# Tuning an antibody against a cyclic-phosphate processing receiver domain

The starting design is a 232-residue antibody Fv, set against a mostly helical face of a cyclic-phosphate processing receiver domain-containing protein from Pseudomonadota. All structures and binding outcomes here are computed predictions, not assay measurements.

Target sequence: MWLLIDDVRDLNADAIARTPEAGQRLLASGPWACLCLDHDLGTDQTGLDVLHWAIGHDCLPQRVQLVTTNLTARSKMAAALHAAGYNSADGLNFKHTDGVNS

Starting design: VH: QVQLVQSGAEVKKPGSSVKVSCKASGYTSNKLLQEWVRQAPGQGLEWMGIILPADGIMDYNQRFKGRVTITADESTSTAYMELSSLRSEDTAVYYCARSTPPFGFALGLWGQGTLVTVSS VL: DIVMTQTPLSLSVTPGQPASISCRSSQSLRYSYGKYGLHWYLQKPGQSPQLLIYEASNRASGVPDRFSGSGSGTDFTLKISRVEAEDVGVYYCMQDLGDHDTFGQGTKLEIK

Here is the predicted structure of the unmutated complex.
């Protein structure tokens, strides 16, 4: 199942969280196959916040897709994903490369 | 120990371009953020842009967008910043800096700086 | 852009006395997981900036314990419990939450 965290858009996903708090609750309720994550969520909390929270709570899905157009935020989110053991061939689609044990 | 070693000082004419290099010596990862920051004489620090070399994701301060290009060459562990259409106001020391574990996005490693002087 | 405002812009301190530098942001720098995207750098005369404090309150490696950072939300403080001659330079705060990283104007610390 795919989870989208995006305050505005209706991308192709099985569940959509419109707020960072709802996104965190759904991530914790997992498991999810993929998280599609935007940065600007219309609040002081951002997609980067949610990403760090998910890493700290060990509930990040095997796959993460960065759907933000904010390139500074995307670079920071990608760096955080790399530090958590994720890699990408296109800078948008990230997969955990050290196996699954979370 | 990792060091960032930058290319030497340059004197440029208005309207020309400058390309500053920043080479990482020692172990470093292309998965760490690298930023460019400049400092005009007697002035504070101004953020120019950012690159994540592993993924080729880069962005620039809106003030410089259209004039600045940031690139990285993985084979030589070297990043570049090119500033075009130089003006006298671009006279500054240009720094490269990197985030380093465990400091999050803080810039734990800085190059020695490259003085670029723009004069007619 | 998030505006970072430092006060004072200049500080003259007798050796052995404390110093305090304030940094205020135009928006909250708090991440939801309790960390702050606020960092402090020292640029000694003729040198590159060096990291002192990361995430508001953590000392970087090799930074003496007389340096401390505190604050939350939009208001942050760097303190030096006893200023030494080697502490001379310009102190900058920086934020990493906005679309661009931005710095405060700098605070020049001198020994009187």
């Amino acid at each position: 199942m795919w989870l989208l965290i995006d305050d505005v858009r209706d991308l192709n996903a099985d569940a959509i969280a419109r707020t960072p708090e709802a996104g965190q609750r759904l991530l914790a309720s997992g498991p999810w196959a993929c998280l599609c994550l935007d940065h600007d969520l219309g609040t002081d909390q951002t997609g980067l916040d949610v990403l760090h929270w998910a890493i700290g709570h060990d509930c990040l899905p095997q796959r993460v897709q960065l759907v933000t157009t904010n390139l500074t935020a995307r670079s920071k989110m990608a760096a955080a994903l790399h530090a958590a053991g994720y890699n990408s061939a296109d800078g948008l689609n990230f997969k955990h490369t050290d196996g699954v044990n979370s | 120990q990792v060091q960032l070693v930058q290319s030497g000082a340059e004197v440029k004419k208005p309207g020309s371009s400058v390309k500053v290099s920043c080479k990482a010596s020692g172990y470093t990862s292309n998965k760490l953020l690298q930023e460019w920051v400049r400092q005009a004489p007697g002035q504070g620090l101004e953020w120019m842009g950012i690159i994540l070399p592993a993924d080729g994701i880069m962005d620039y301060n809106q003030r410089f967008k259209g004039r600045v290009t940031i690139t990285a060459d993985e084979s030589t562990s070297t990043a570049y910043m090119e500033l075009s259409s130089l003006r006298s106001e671009d006279t500054a020391v240009y720094y490269c800096a990197r985030s380093t574990p465990p400091f999050g996005f803080a810039l734990g490693l800085w190059g020695q700086g490259t003085l670029v002087t723009v004069s007619s | 852009d998030i505006v970072m405002t430092q006060t004072p812009l200049s500080l003259s301190v007798t050796p052995g006395q404390p110093a305090s530098i304030s940094c205020r942001s135009s928006q909250s720098l708090r991440y939801s997981y309790g960390k702050y995207g606020l960092h402090w750098y020292l640029q000694k005369p003729g040198q590159s900036p060096q990291l002192l404090i990361y995430e508001a309150s953590n000392r970087a490696s090799g930074v003496p314990d007389r340096f401390s950072g505190s604050g939350s939300g939009t208001d942050f403080t760097l303190k030096i419990s006893r200023v030494e001659a080697e502490d001379v330079g310009v102190y900058y705060c920086m934020q990493d939450l906005g679309d661009h990283d931005t710095f405060g104007q700098g605070t020049k610390l001198e020994i009187k």

Numbering runs sequentially along each chain. The heavy chain covers the target helix around T72 to H82, while light-chain CDR-L1 meets the helix carrying L48, D49 and H52. CDR-L3 reaches target N70, T72 and K76. Each mutant is compared with the parent sequence, meaning the best design so far, and only improvements are carried forward.

## 1. Light-chain S32Y

Light-chain S32 rests against target Q45 and D49, with a backbone hydrogen bond to D49. It would seem that tyrosine leaves predicted affinity about where it was, so serine stays. The ring reaches target W53 and H57, hydrogen-bonding to W53, in what may be an even trade.

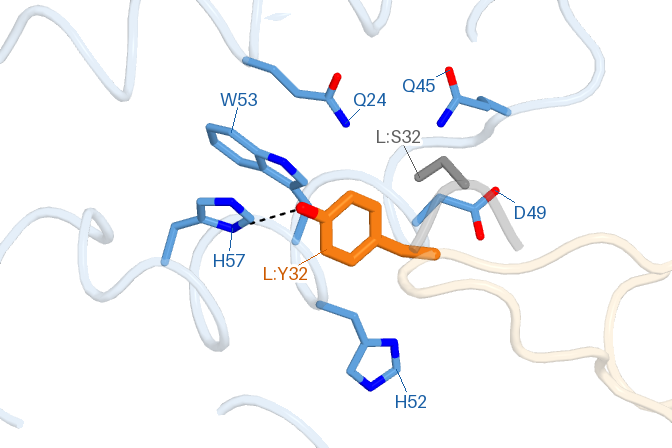
Light-chain S32Y near target D49, W53 and H57, with the old side chain gray, the new one orange and target residues blue. These views use one predicted model apiece and draw its polar contacts as dashes; the discussion ignores those that don't recur across predictions.

## 2. Heavy-chain D59Y

Heavy-chain D59 touches target L71 and T72, hydrogen-bonding to the side chain and backbone of T72. The predicted affinity conferred by D59Y trails far behind that of the parent sequence. No reliable pose emerges. Aspartate suits the exposed backbone at the start of a helix, a role tyrosine probably cannot fill.

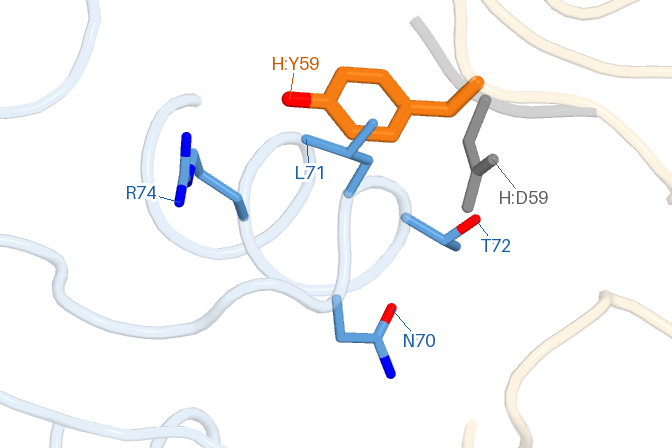
Heavy-chain D59Y overlaid on the parent pose, beside target L71 and T72.

## 3. Heavy-chain I50W, light-chain Y33N and D99N

Heavy-chain I50 touches target T72, light-chain Y33 hydrogen-bonds to target H52, and light-chain D99 bonds to target N70 and T72. The predicted verdict on this mutant: strongly destabilizing for binding. Its placement is uncertain. Tryptophan may crowd T72, but no single replacement can be blamed.

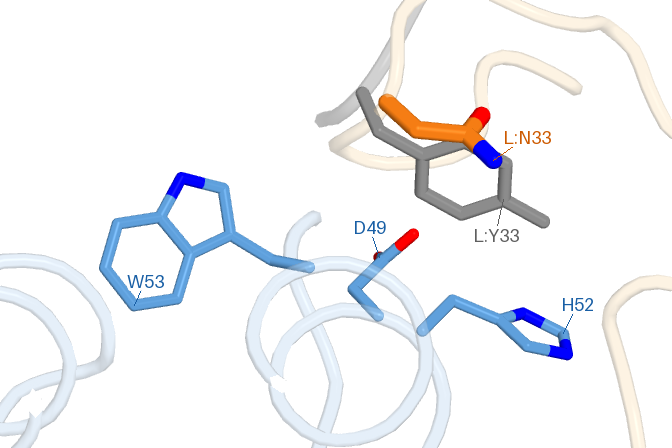
Light-chain Y33N overlaid on the parent pose, near target D49, H52 and W53.

## 4. Heavy-chain L52R and F105L, light-chain Y31K

Heavy-chain L52 covers target S75, A78 and A79, and heavy-chain F105 meets target L48, H52 and K76. Light-chain Y31 also touches L48. These replacements appear to leave predicted affinity far lower. There is no dependable pose, though a long, charged arginine plausibly fits poorly over alanines.

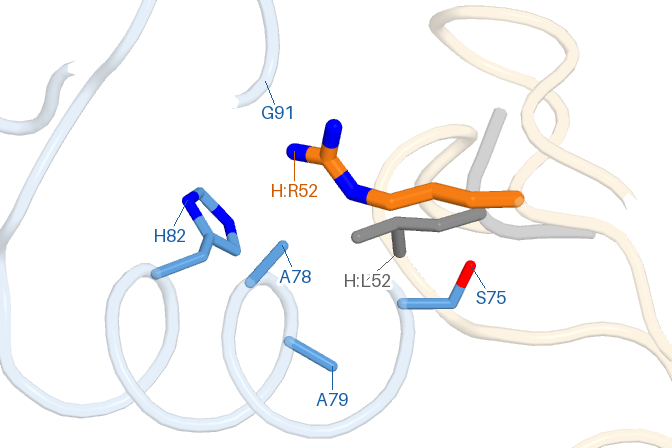
Heavy-chain L52R beside target S75, A78 and A79.

## 5. Light-chain Y31G and Y33E

Light-chain Y31 leans on target L48, and light-chain Y33 on target H52. The modelled affinity conferred by this pair exceeds that of the parent sequence, and both are kept. G31 only grazes target D49, while E33 lies against target W53. Shedding the rings may let the loop settle better, although the contacts alone do not explain the gain.

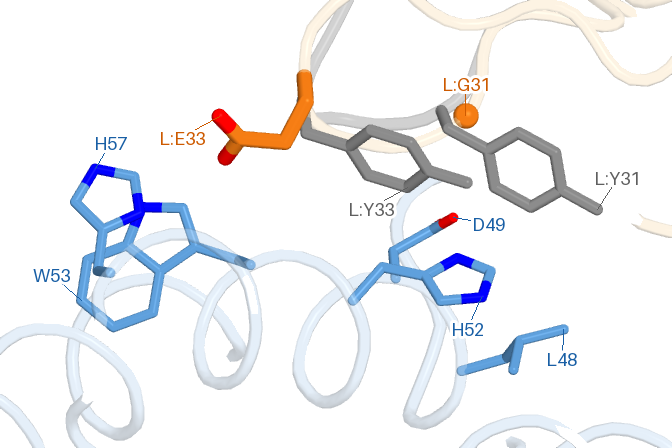
Light-chain Y31G and Y33E near target L48, D49, H52 and W53.

## 6. Heavy-chain L33Y

Heavy-chain L33, in CDR-H1, nestles among target S75, K76 and A79. Tyrosine here is computed to be strongly destabilizing for binding. No trustworthy pose results, perhaps because the ring is too large for a spot so close to the helix.

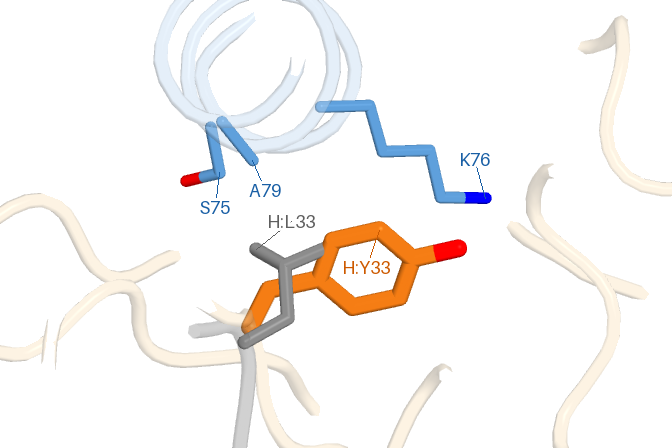
Heavy-chain L33Y with target S75, K76 and A79.

## 7. Heavy-chain L33Y, light-chain G98Y

The same replacement over target S75, K76 and A79 now comes with one at light-chain G98, which just brushes target T72. It would seem that the pair leaves predicted affinity much lower. Y98 reaches target D44 and T46, but heavy-chain Y33 gives up S75, heavy-chain F105 loses target L48 and K76, and light-chain S32 loses its backbone bond to target D49. The added bulk may shift the whole interface.

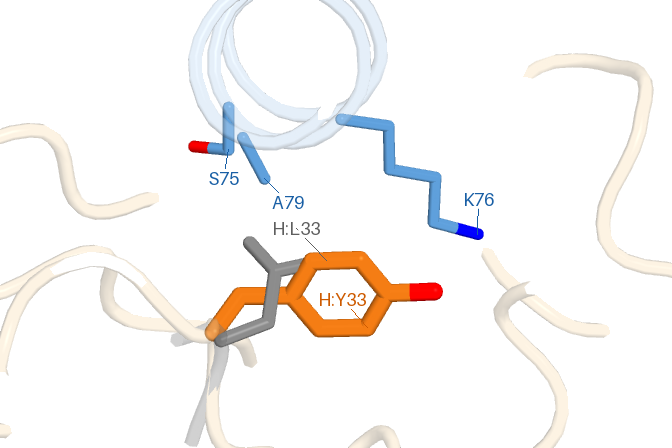
Heavy-chain L33Y in this mutant, with target S75, K76 and A79.

## 8. Heavy-chain D59N, light-chain D101Q

Heavy-chain D59 bonds to target T72, and light-chain D101 forms a salt bridge with target K76. The expected affinity with amides in their place falls far short of that of the parent sequence. The pose is unresolved. Since size changes little, negative charge probably matters at one or both sites.

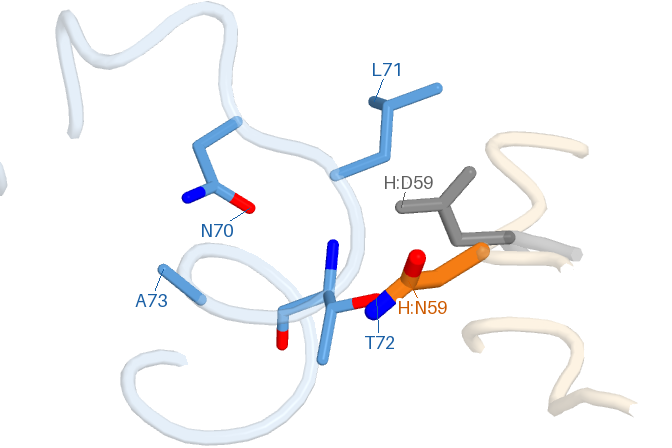
Heavy-chain D59N overlaid on the parent pose, near target N70, L71 and T72.

## 9. Heavy-chain K31S and D59W, light-chain S32K

Heavy-chain K31 touches target H82 and bonds to N87, heavy-chain D59 holds target T72, and light-chain S32 bonds to target D49. The computed verdict: severely destabilizing for binding. No convincing complex emerges. Losing D59 is a plausible cause, though the other replacements may contribute.

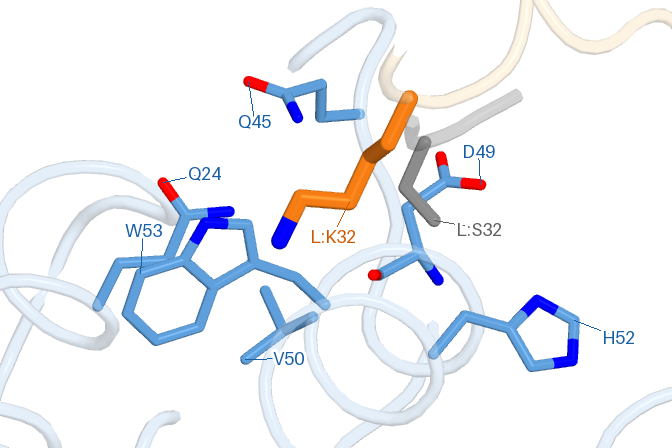
Light-chain S32K overlaid on the parent pose, near target Q45, D49 and W53.

## 10. Heavy-chain I57L and D59T

Heavy-chain I57 lies along target L71, R74 and S75, close to where D59 holds target T72. These CDR-H2 replacements seem to leave modelled affinity far lower. The pose is again unreliable. Threonine is small and polar but uncharged, which fits a need for the carboxylate, although I57L is untested alone.

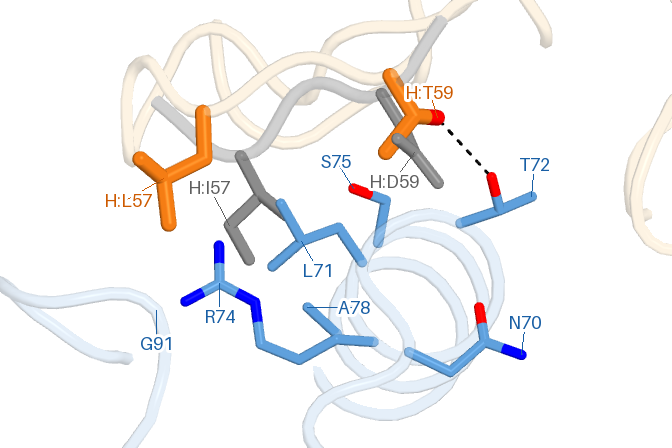
Heavy-chain I57L and D59T beside target L71, T72, R74 and S75.

## 11. Heavy-chain L33F and L52I

These leucines together cover target S75, K76, A78 and A79. The predicted affinity conferred by their replacements lies far below that of the parent sequence. The mutant cannot be placed with confidence. Both new residues are hydrophobic, so shape probably matters as well as greasiness.

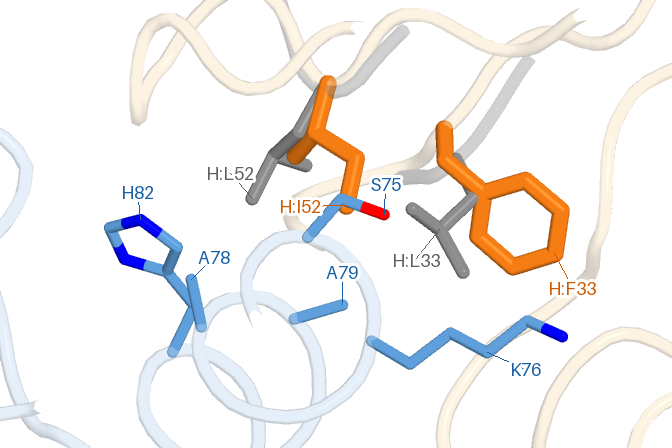
Heavy-chain L33F and L52I overlaid on the parent pose, against target S75, K76, A78 and A79.

## 12. Heavy-chain F105Y

In the parent sequence, this CDR-H3 phenylalanine contacts target L48 and K76. The predicted verdict on F105Y is stabilizing for binding, and it is carried forward. Tyrosine keeps those contacts, touches target H52, and hydrogen-bonds to H52 and the K76 backbone. The added hydroxyl likely anchors a ring that already fits.

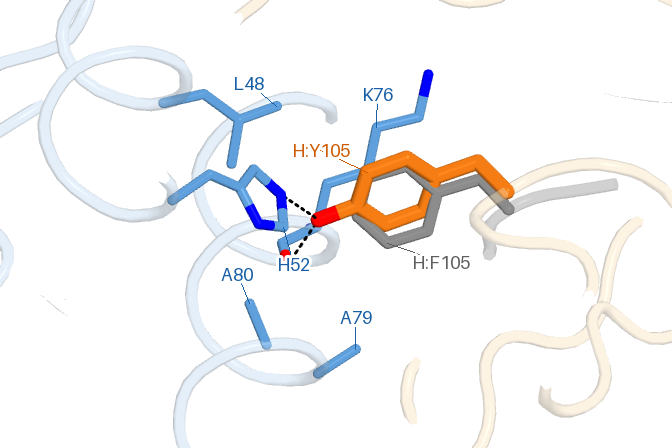
Heavy-chain F105Y among target L48, H52 and K76.

## 13. Heavy-chain D55Y

Heavy-chain D55 hydrogen-bonds to target H82 and touches G91 and F94. It would seem that tyrosine leaves predicted affinity far lower. Y55 retains those partners and adds target S88, A89 and D90, but heavy-chain L52 loses target A79. The ring may lift CDR-H2 off the helix, so wider contact need not mean a better fit.

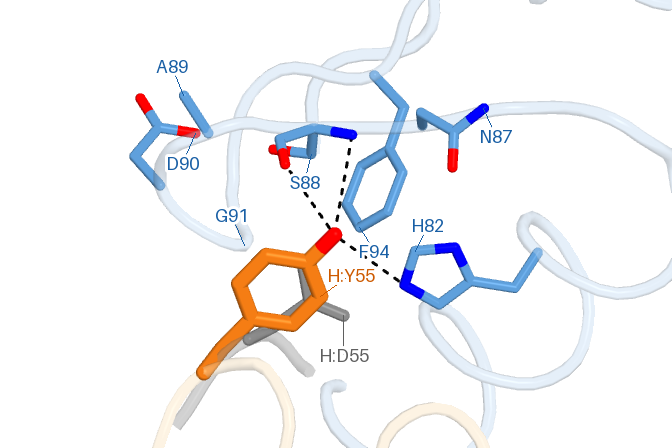
Heavy-chain D55Y near target H82, S88, G91 and F94.

## 14. Light-chain D96Y and D99I

Light-chain D96 and D99 bond through their backbones to target K76 and T72 respectively, and the D99 side chain bonds to target N70. The computed affinity of this mutant trails that of the parent sequence. The backbone bonds survive, but isoleucine cannot hydrogen-bond to N70. That loss, or the removal of negative charge near K76, may be responsible.

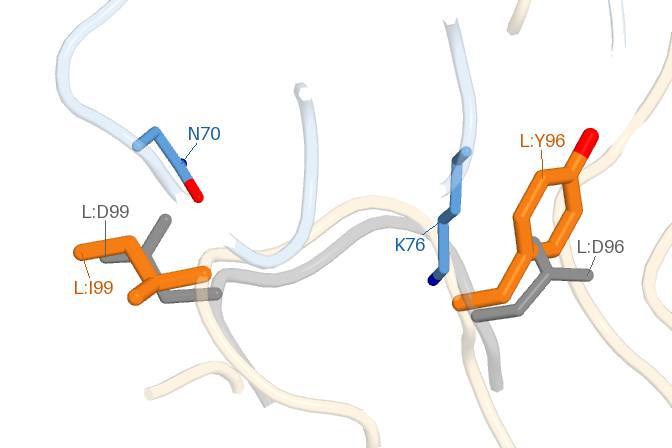
Light-chain D96Y and D99I with target N70 and K76.

## 15. Heavy-chain I50V and Y105F, light-chain S32T

Heavy-chain I50 touches target T72, heavy-chain Y105 bonds to target H52 and K76, and light-chain S32 meets target D49. The combination is predicted to be destabilizing for binding. T32 adds contact with target W53, but V50 only skims the target and F105 lacks the hydroxyl's bonds. The latter probably contributes, given mutant 12.

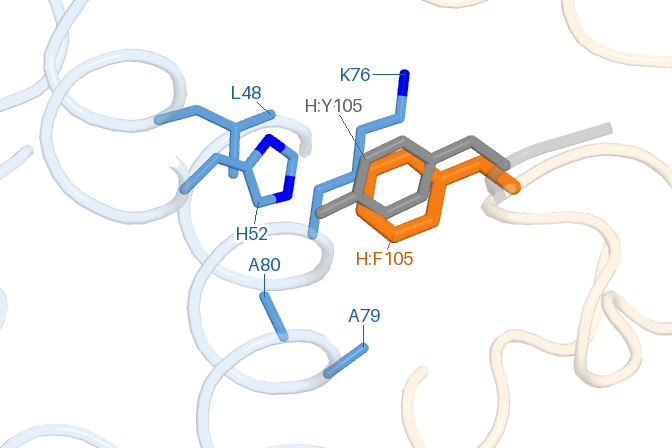
Heavy-chain Y105F among target L48, H52 and K76.

## 16. Heavy-chain K31L, light-chain D99V

Heavy-chain K31 and light-chain D99 hydrogen-bond to target loop residues N87 and N70 respectively. The hydrophobic replacements appear to leave expected affinity much lower. Those bonds vanish, and heavy-chain D55 loses target F94. The asparagines likely prefer polar partners, though their shares of the effect are unknown.

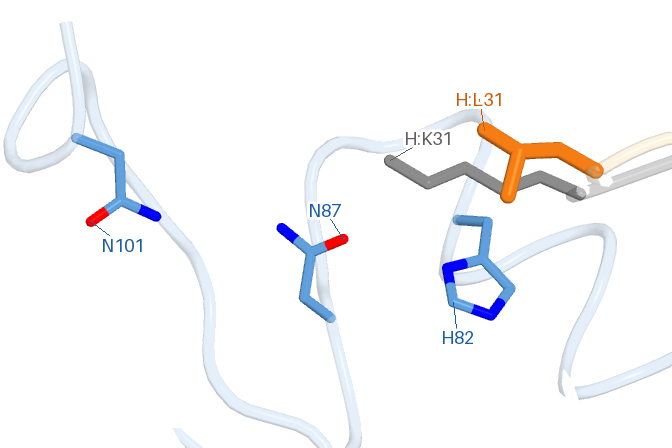
Heavy-chain K31L near target H82 and N87.

## 17. Light-chain S32H and D99L

Light-chain S32 sits against target D49, while light-chain D99 bonds to target N70 and T72. The predicted affinity conferred by this pair falls below that of the parent sequence. H32 keeps D49 and adds target H52, but L99 retains only the backbone bond to T72. The missing N70 bond is again a suspect.

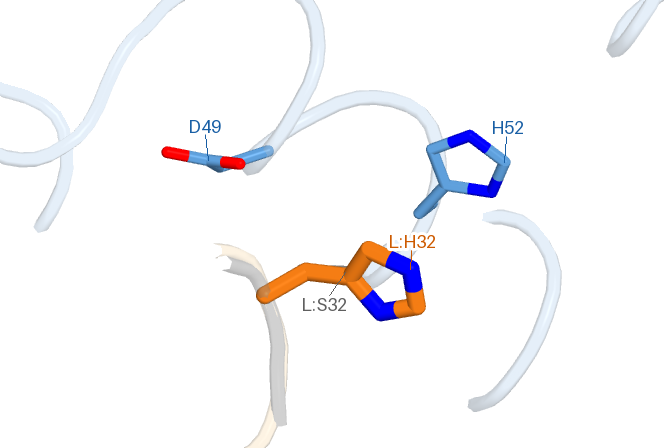
Light-chain S32H beside target D49 and H52.

## 18. Light-chain S32Y, K35R and L97K

Light-chain S32 contacts target D49, whereas light-chain K35 and L97 have no lasting target partner. The modelled verdict: stabilizing for binding, so all three are kept. Y32 lies across target D49, H52 and W53, and R35 remains unengaged. K97 forms a salt bridge with target D49 and bonds to the backbone of target D44, a residue that light-chain S28 and R30 now also reach. Lysine facing this acidic patch is an attractive explanation, but it is not tested alone.

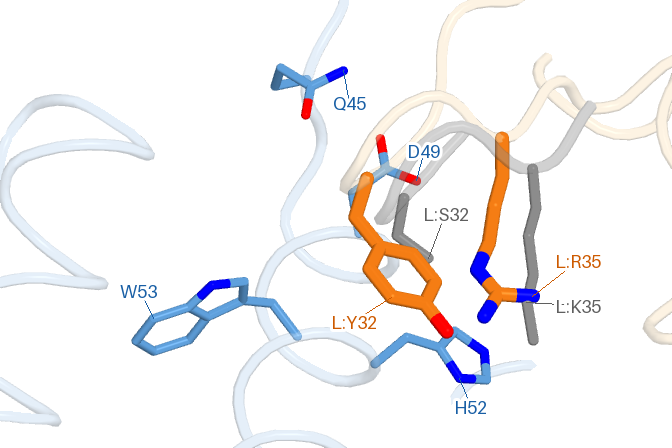
Light-chain S32Y and K35R with target Q45, D49, H52 and W53.

## What this target wants

Mutant 18 is the best design, with predicted binding far better than at the start. It carries heavy-chain F105Y and light-chain Y31G, S32Y, Y33E, K35R and L97K.

Final design: VH: QVQLVQSGAEVKKPGSSVKVSCKASGYTSNKLLQEWVRQAPGQGLEWMGIILPADGIMDYNQRFKGRVTITADESTSTAYMELSSLRSEDTAVYYCARSTPPFGYALGLWGQGTLVTVSS VL: DIVMTQTPLSLSVTPGQPASISCRSSQSLRGYEGRYGLHWYLQKPGQSPQLLIYEASNRASGVPDRFSGSGSGTDFTLKISRVEAEDVGVYYCMQDKGDHDTFGQGTKLEIK

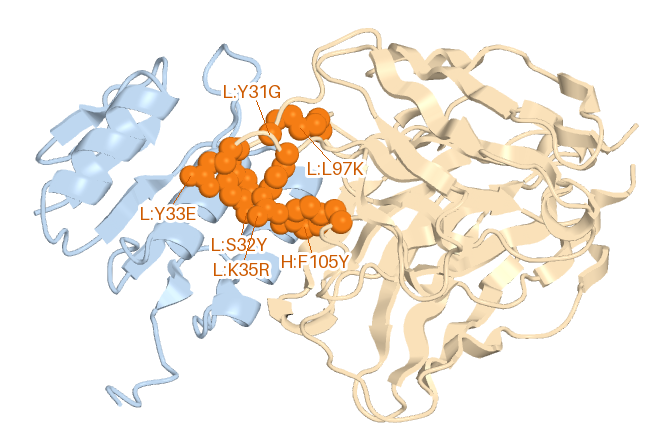
The final complex, with the target pale blue, the binder pale orange and side chains that differ from the start as orange spheres.

The predictions favor a conserved, closely fitted center. Heavy-chain L33 and L52 supply leucines for the small residues around target S75 and A79, flanked by heavy-chain I50 and I57. Heavy-chain Y105 offers a ring and hydroxyl between target H52 and K76.

Around that center, they favor specific polar partners: heavy-chain D59 for target T72, heavy-chain D55 for target H82 and, on evidence from combined replacements only, heavy-chain K31 for target N87 and light-chain D99 and D101 for target N70 and K76. The light chain has more freedom opposite target D44 to H57, where the preferred combination is G31, Y32, E33 and a positively charged K97.

What the predictions disfavor is aromatic bulk at heavy-chain positions 33, 55 and 59, giving up the aspartate at heavy-chain 59, and hydrophobic residues at light-chain 99.